# Tuning a helical minibinder against a TfoX domain protein

The target is a TfoX N-terminal domain-containing protein from Microbacteriaceae, and the starting design is a 74-residue minibinder that lays two helices against it. Every structure and binding outcome here is computed rather than measured.

Target: MTDSPSVAFDLLTTQLLDDPDLDVSVTVTGLHVRGRLFAYLDDDALVVDLPRSRAADLVERGVAAPVVAGRAEPKGSWVSIADAEDWPELASEAHQFVGEPAVGMDS

Starting design: SVEGLSPEERAVFAKMAALREEFIGYEDDIVREYAESGGAISEEEHREQIDGLDDIYARHYLRLAEELRRVAAQ

Predicted structure:
């Protein structure tokens, strides 16, 4: 994808909003699921809140870079993803992770 | 790549991008003013400024997202 990062992020945002069952909302600070921030654009990279083990694996493989101080306290770990081709998959993972109930989850 | 988008869809995406850039600029101004205030702006007041901006942005963005769905269904 050679479009600007802002356009790529807006495409991602629109794809997520297309399914109302996902409970995604957008603010100037980023993408929220049920009021919790799970993804945002910082300069040219997507920052996502992922499970700590997943985030660490992505950093080790060079897919992501660690983020020490994100815009909000993460459920797991913030990581920064520079390659827009990876954004749809990783944002979906963050959405699912952050959107899961922390306690008393029931199907 | 934005393959498969109609001219109408691309126009709405351009509006979304412009809206985002504008409101990021407003947020940056609020953050800078808070940092430079020397304590004259309280943490609570700062938080209220950011929350207010977020609400305005989200309303405009969702209106554009609805427009996108409408033009995509044509």
């Amino acid at each position: 994808m050679t479009d600007s990062p802002s356009v790529a992020f807006d495409l991602l945002t629109t794809q997520l909003l297309d399914d109302p069952d996902l409970d995604v909302s957008v603010t100037v600070t980023g993408l929220h699921v049920r009021g919790r921030l799970f993804a945002y654009l910082d300069d040219d990279a997507l920052v996502v809140d992922l499970p700590r083990s997943r985030a660490a694996d992505l950093v080790e493989r060079g897919v992501a870079a660690p983020v020490v101080a994100g815009r909000a306290e993460p459920k797991g770990s913030w990581v920064s993803i520079a390659d827009a081709e990876d954004w749809p998959e990783l944002a979906s993972e963050a959405h699912q992770f952050v959107g899961e109930p922390a306690v008393g989850m029931d199907s | 790549s934005v393959e498969g988008l109609s001219p109408e869809e691309r126009a709405v995406f351009a509006k979304m991008a412009a809206l985002r850039e504008e409101f990021i600029g407003y947020e940056d101004d609020i953050v800078r003013e808070y940092a430079e205030s020397g304590g004259a702006i309280s943490e609570e007041e700062h938080r209220e400024q950011i929350d207010g901006l977020d609400d305005i942005y989200a309303r405009h963005y969702l209106r554009l997202a609805e427009e996108l769905r409408r033009v995509a269904a044509q």

The binder's Val2, Phe13, Met16, Ala17 and Arg20 meet the target's N-terminal region, mostly the helix around Asp10 and Leu11. From the binder's second helix, Tyr61, Leu62, Leu68 and Arg69 cover target Thr13, Thr14, Leu17 and Asp18. Binder Glu27, Asp54 and Tyr57 rest on a neighbouring stretch of strand and loop, target Val26 to Val28.

Each mutant is built on the running best, initially this design, and compared with it.

## V2A+R69M

V2A+R69M is predicted to leave the binder holding the target far less tightly. Binder Val2 lies against target Asp3 and Leu11, and binder Arg69 against target Asp18. The mutant shortens one side chain, removes the other's charge and has no reliable modelled placement. Losing a positive charge beside an aspartate may hurt, but the two effects cannot be separated.

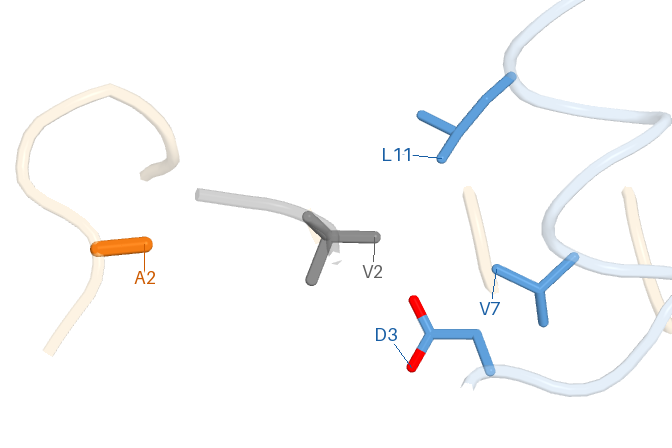
V2A laid onto the earlier pose near target Asp3, Val7 and Leu11, with the old side chain gray, the new one orange and target residues blue. Here and below, any dashes link polar atoms that lie close in one sampled model; the text follows the consensus of the predictions, so the two can differ.

## S1W

The S1W mutant's predicted affinity sinks far below the running best. Ser1, at the binder's tip, only grazes target Thr2 and Asp3, yet with tryptophan there no convincing complex emerges. Such faint contacts do not explain so large a loss.

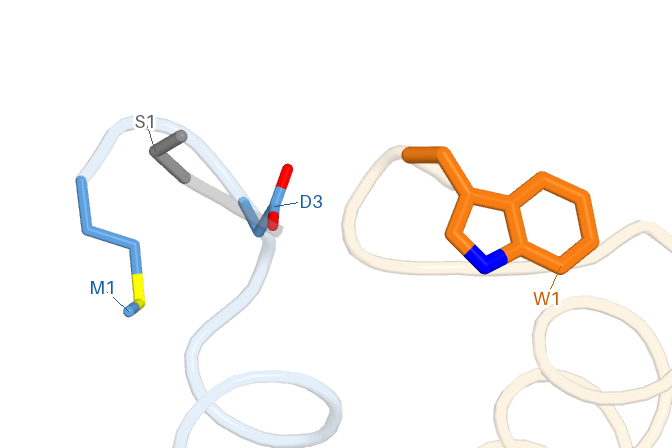
S1W overlaid on the earlier pose, beside target Met1 and Asp3.

## F13R+R20I+D54A+Y57L

Computed binding deteriorates after F13R+R20I+D54A+Y57L. In the running best, binder Phe13 covers target Asp10 and Leu11, Arg20 meets target Phe9, Asp54 meets target Thr27, and Tyr57 spans target Val26 to Val28. The mutant's placement is uncertain. Removing two aromatic rings plausibly costs packing, though no single mutation can be blamed.

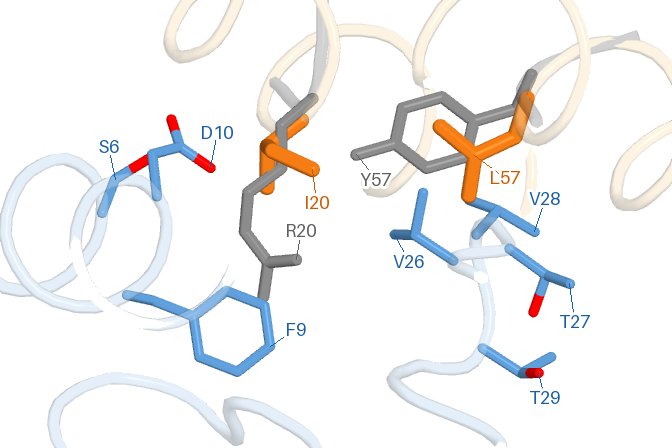
R20I and Y57L on the earlier pose, with target Ser6, Phe9, Asp10 and Val26 to Thr29.

## Y61G+A65L

Once Y61G+A65L is made, the binder is expected to grip about as tightly as the running best, which stays in place. Binder Tyr61 lies across target Thr13, Leu17 and Val26, and Ala65 brushes that same leucine. The mutant docks differently, with neither new residue in lasting contact, so the tie says little about the tyrosine's value in the original arrangement.

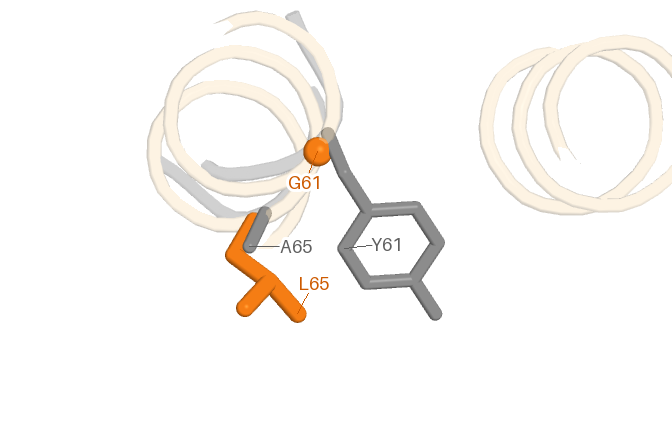
Y61G and A65L, with the old binder laid onto the new pose and no target residue close enough to draw.

## M16H+E27Q

M16H+E27Q is predicted to make binding far tighter, and this mutant becomes the running best. Where binder Met16 simply rests against target Asp10, His16 forms a hydrogen bond. Binder Gln27 keeps the glutamate's contact with target Val28 and adds a hydrogen bond to target Thr29. Elsewhere, binder Val2 gains contact with target Val7 and Ala8, and binder Phe13 with target Val7.

Glutamine's neutral amide can both donate and accept hydrogen bonds, and may suit a spot beside valine better than a carboxylate does. Still, the credit belongs to the pair.

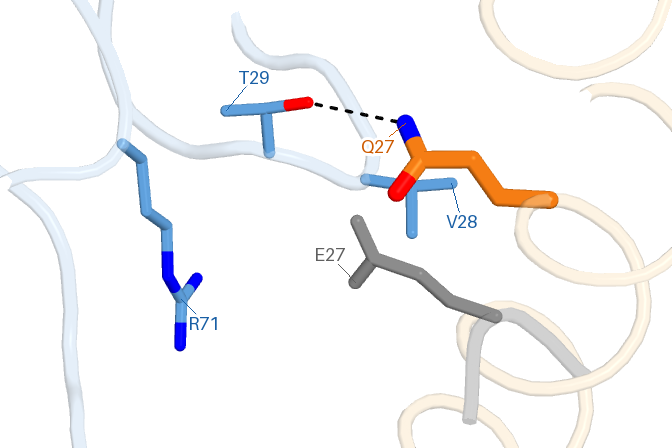
E27Q with target Val28, Thr29 and Arg71.

## A17R

The A17R mutant's modelled affinity rises above the running best, and the mutation is carried forward. Ala17, in the binder's first helix, now only skims target Ser6. Arginine reaches farther and forms a salt bridge with target Asp3, so both its length and its charge may help.

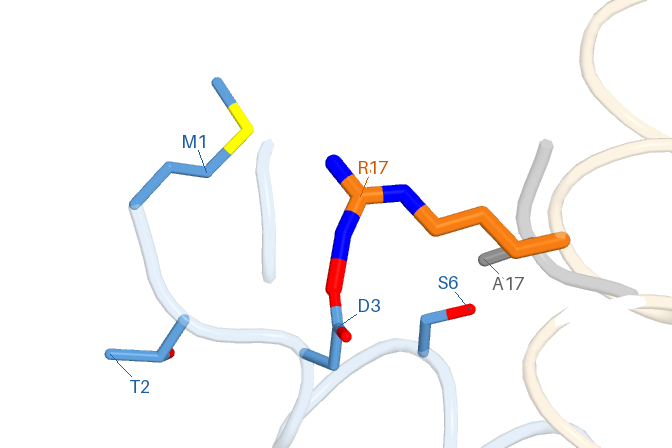
A17R among target Met1, Thr2, Asp3 and Ser6.

## L53T

Predicted binding deteriorates sharply after L53T. Leu53, in the binder's second helix, presses against target Val28. With threonine, the binder adopts another pose in which this residue merely grazes target Ala72. A shorter, more polar side chain probably makes a poor partner for the valine, and threonine is also less comfortable in a helix.

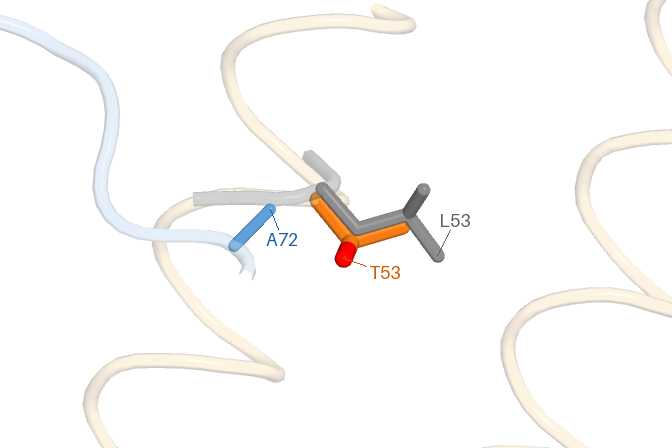
L53T near target Ala72, with the old binder laid onto the new pose.

## F23Q

With F23Q, the binder is expected to grip far more loosely than the running best. Binder Phe23 meets target Val28 from the first helix, and the glutamine mutant finds no dependable pose. As with L53T, a polar replacement for one of this valine's hydrophobic neighbours fares badly, suggesting that it needs a nonpolar pocket.

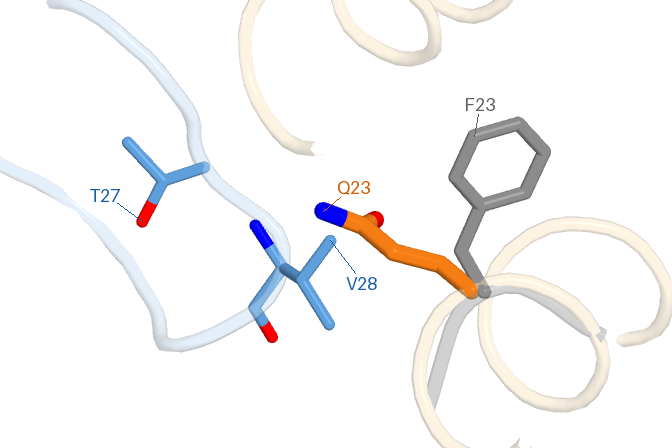
F23Q overlaid on the earlier pose, next to target Thr27 and Val28.

## V2A+F13L+H16M+F23Y

V2A+F13L+H16M+F23Y is predicted to tighten binding, and all four mutations enter the running best. Binder Val2, by now against target Ser4 and Val7, becomes an alanine that just brushes target Asp3 and Leu11. Binder Leu13 keeps target Leu11 but gives up the phenylalanine's contacts with target Val7 and Asp10. Binder Met16 rests on target Asp10, as His16 does at this stage, and Tyr23 keeps an aromatic ring on target Val28.

Elsewhere, binder Arg69 gains contact with target Asp18, while Arg17 loses its salt bridge to target Asp3. These trades do not clearly explain the gain, but they show that a better design can do without Val2, His16 or that bridge.

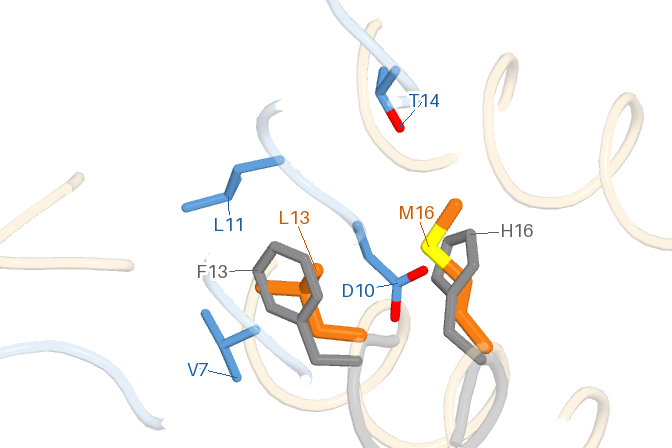
F13L and H16M with target Val7, Asp10, Leu11 and Thr14.

## E3R

The E3R mutant's computed affinity stays level with the running best, and the mutation is not kept. Glu3, in the binder's opening loop, has no lasting target contact, and arginine scarcely reaches target Met1. The position seems too peripheral for a charge reversal to matter.

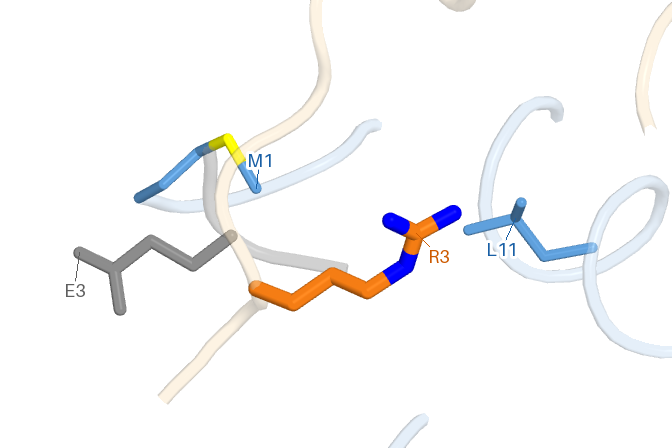
E3R with target Met1 and Leu11.

## Y23W+Q27I

Modelled binding deteriorates greatly after Y23W+Q27I. Binder Tyr23 and Gln27 both touch target Val28, and the glutamine hydrogen-bonds to target Thr29. The mutant cannot be placed with confidence. Isoleucine's side chain cannot make that bond, and tryptophan may crowd the pocket; either could be responsible.

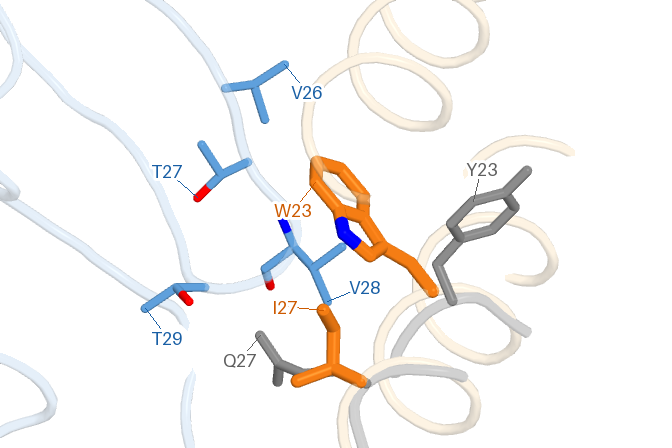
Q27I and Y23W on the earlier pose, along target Val26 to Thr29.

## A2L+I24P+Q27V+D29N

Once A2L+I24P+Q27V+D29N is made, the predicted grip is far looser than that of the running best. Binder Ala2 lightly touches target Asp3 and Leu11, Ile24 skims target Val28, and binder Asp29 has no steady partner. Valine cannot reproduce the hydrogen bond from binder Gln27 to target Thr29, and proline may disrupt the first helix. No reliable complex emerges to tell these explanations apart.

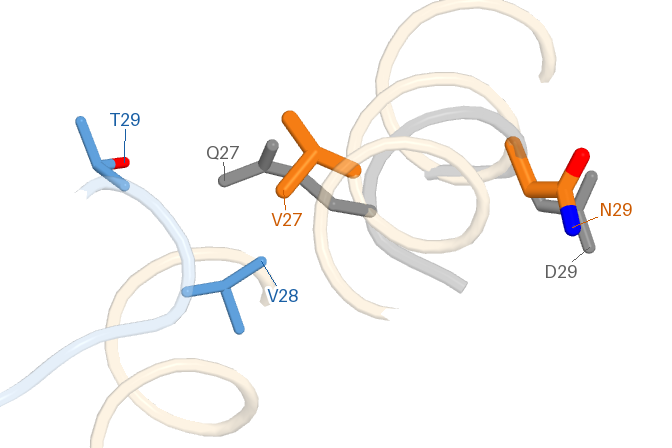
Q27V and D29N overlaid on the earlier pose, with target Val28 and Thr29.

## A2F

A2F is predicted to leave binding about as tight as before, so Ala2 stays. Where the binder's alanine hardly meets target Asp3 and Leu11, phenylalanine lies against target Ser4, Val7, Ala8 and Leu11. The added contact brings no evident benefit, perhaps because pinning down a flexible end has its own cost.

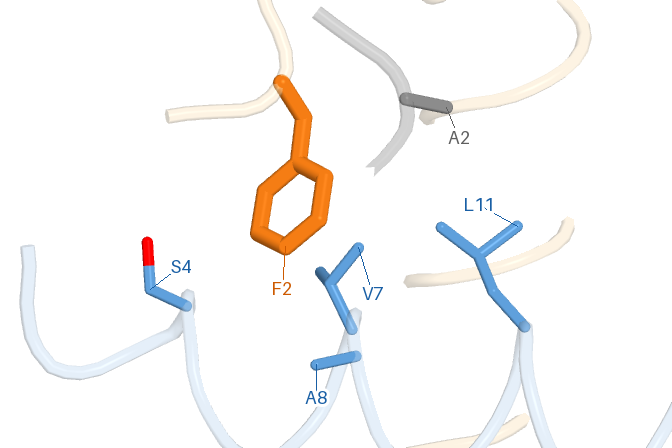
A2F with target Ser4, Val7, Ala8 and Leu11, the old binder laid onto the new pose.

## R17L+D29N+Q49I+L62D

The R17L+D29N+Q49I+L62D mutant's predicted affinity falls far below the running best. Beforehand, binder Arg17 rests on target Ser6 and binder Leu62 on target Leu17, while binder Asp29 and Gln49 make no persistent contact. Afterwards the pose changes, and none of the four holds on to the target. Losing the arginine and putting a charge against a leucine are both plausible causes.

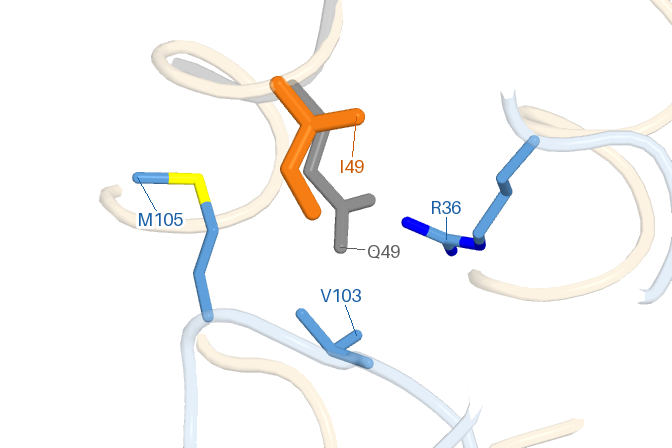
Q49I near target Arg36, Val103 and Met105, with the old binder laid onto the new pose.

## L13I+R17K+Y23F+Y57S

Computed binding weakens greatly after L13I+R17K+Y23F+Y57S, leaving no trustworthy pose. The first three mutations are conservative changes to residues facing target Leu11, Ser6 and Val28, respectively. Y57S is more drastic, stripping a ring from target Thr27 and Val28. It is a natural suspect, although this mutant does not isolate it.

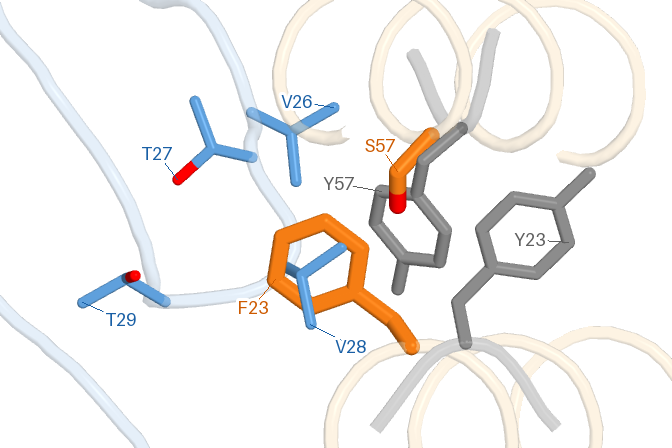
Y57S and Y23F on the earlier pose, beside target Val26 to Thr29.

## R17A

With R17A, the binder is expected to hold the target far more loosely than the running best does. Binder Arg17 leans on target Ser6, and trimming it to alanine leaves the complex poorly defined. Arginine thus beats alanine in both directions, even without its salt bridge to target Asp3. Its reach or its charge near an acidic surface may matter, but the serine contact alone hardly explains the size of the loss.

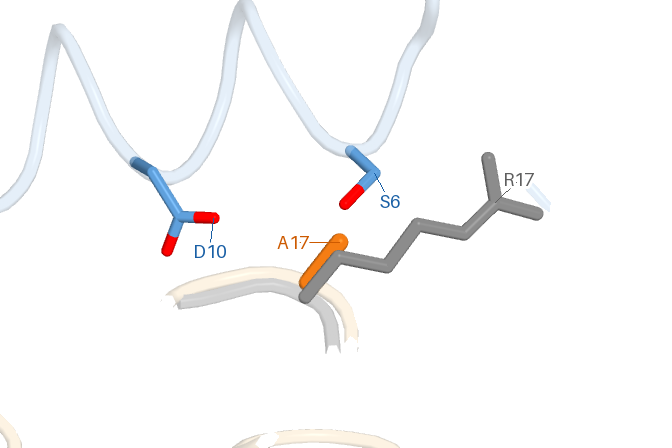
R17A overlaid on the earlier pose, with target Ser6 and Asp10.

## Y23V+I24L+Q27M+D54Y

Y23V+I24L+Q27M+D54Y is predicted to leave the binder bound less tightly. Binder Val23 still touches target Val28, and Leu24 engages it more than isoleucine does, but Met27 only grazes it and loses the hydrogen bond to target Thr29. Binder Tyr54 spreads over target Thr27 to Thr29, giving up the aspartate's hydrogen bond to the target Val28 backbone. Binder Arg17 and Leu53 also lose their contacts with target Ser6 and Val28, respectively. The new nonpolar packing apparently fails to repay these losses.

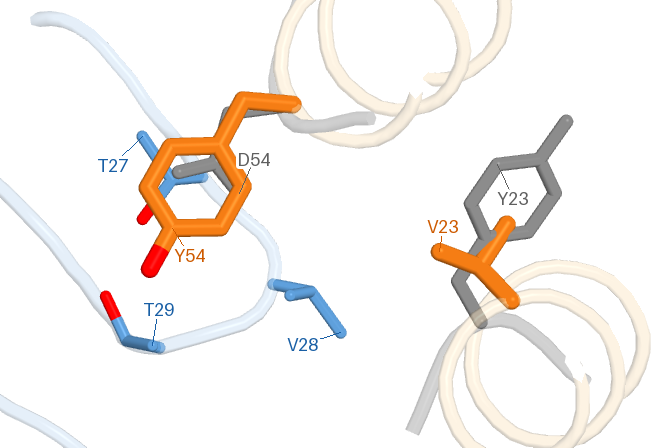
D54Y and Y23V with target Thr27, Val28 and Thr29.

## The resulting design

The overall best is the design reached with V2A+F13L+H16M+F23Y. It differs from the start by V2A+F13L+A17R+F23Y+E27Q, position 16 having returned to methionine. It is predicted to bind far more tightly than the starting design, with a confidently modelled interface.

Final design: SAEGLSPEERAVLAKMRALREEYIGYQDDIVREYAESGGAISEEEHREQIDGLDDIYARHYLRLAEELRRVAAQ

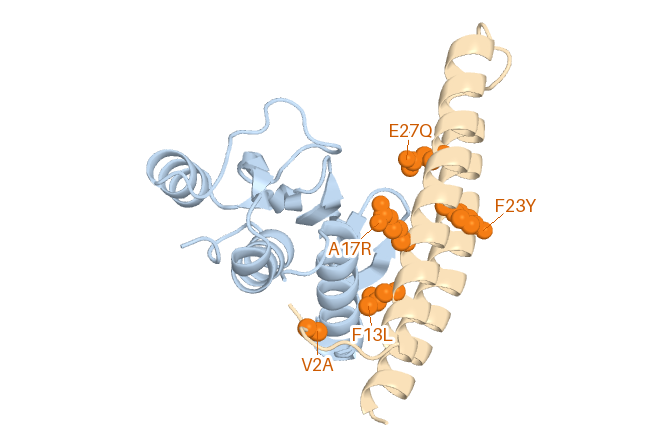
The whole final complex, with the target pale blue, the binder pale orange and side chains that differ from the start as orange spheres.

## What this target wants from a binder

The predictions favor a hydrophobic pocket around target Val28, built from an aromatic ring at binder position 23 (phenylalanine or tyrosine), Leu53 and Tyr57. Single mutations support positions 23 and 53, while the evidence for Tyr57 comes from combinations. At the pocket's rim they favor hydrogen-bonding side chains: binder Gln27 for target Thr29, and binder Asp54 for the target Val28 backbone, though neither is tested alone.

Along the target helix, the clearest preference is arginine at binder position 17. In the final model, binder Arg20 and Arg69 also form salt bridges with target Asp10 and Asp18, and binder Tyr61 hydrogen-bonds to target Asp10. Binder Leu13, Met16, Leu62 and Leu68 supply packing against target Leu11, Asp10, Leu17 and Thr14, respectively.

The predictions disfavor polar replacements in the pocket, alanine at binder position 17, tryptophan at position 1, and combinations that trade the rim's hydrogen bonds for nonpolar bulk. Extra contact from binder positions 2 and 3 brings no predicted gain.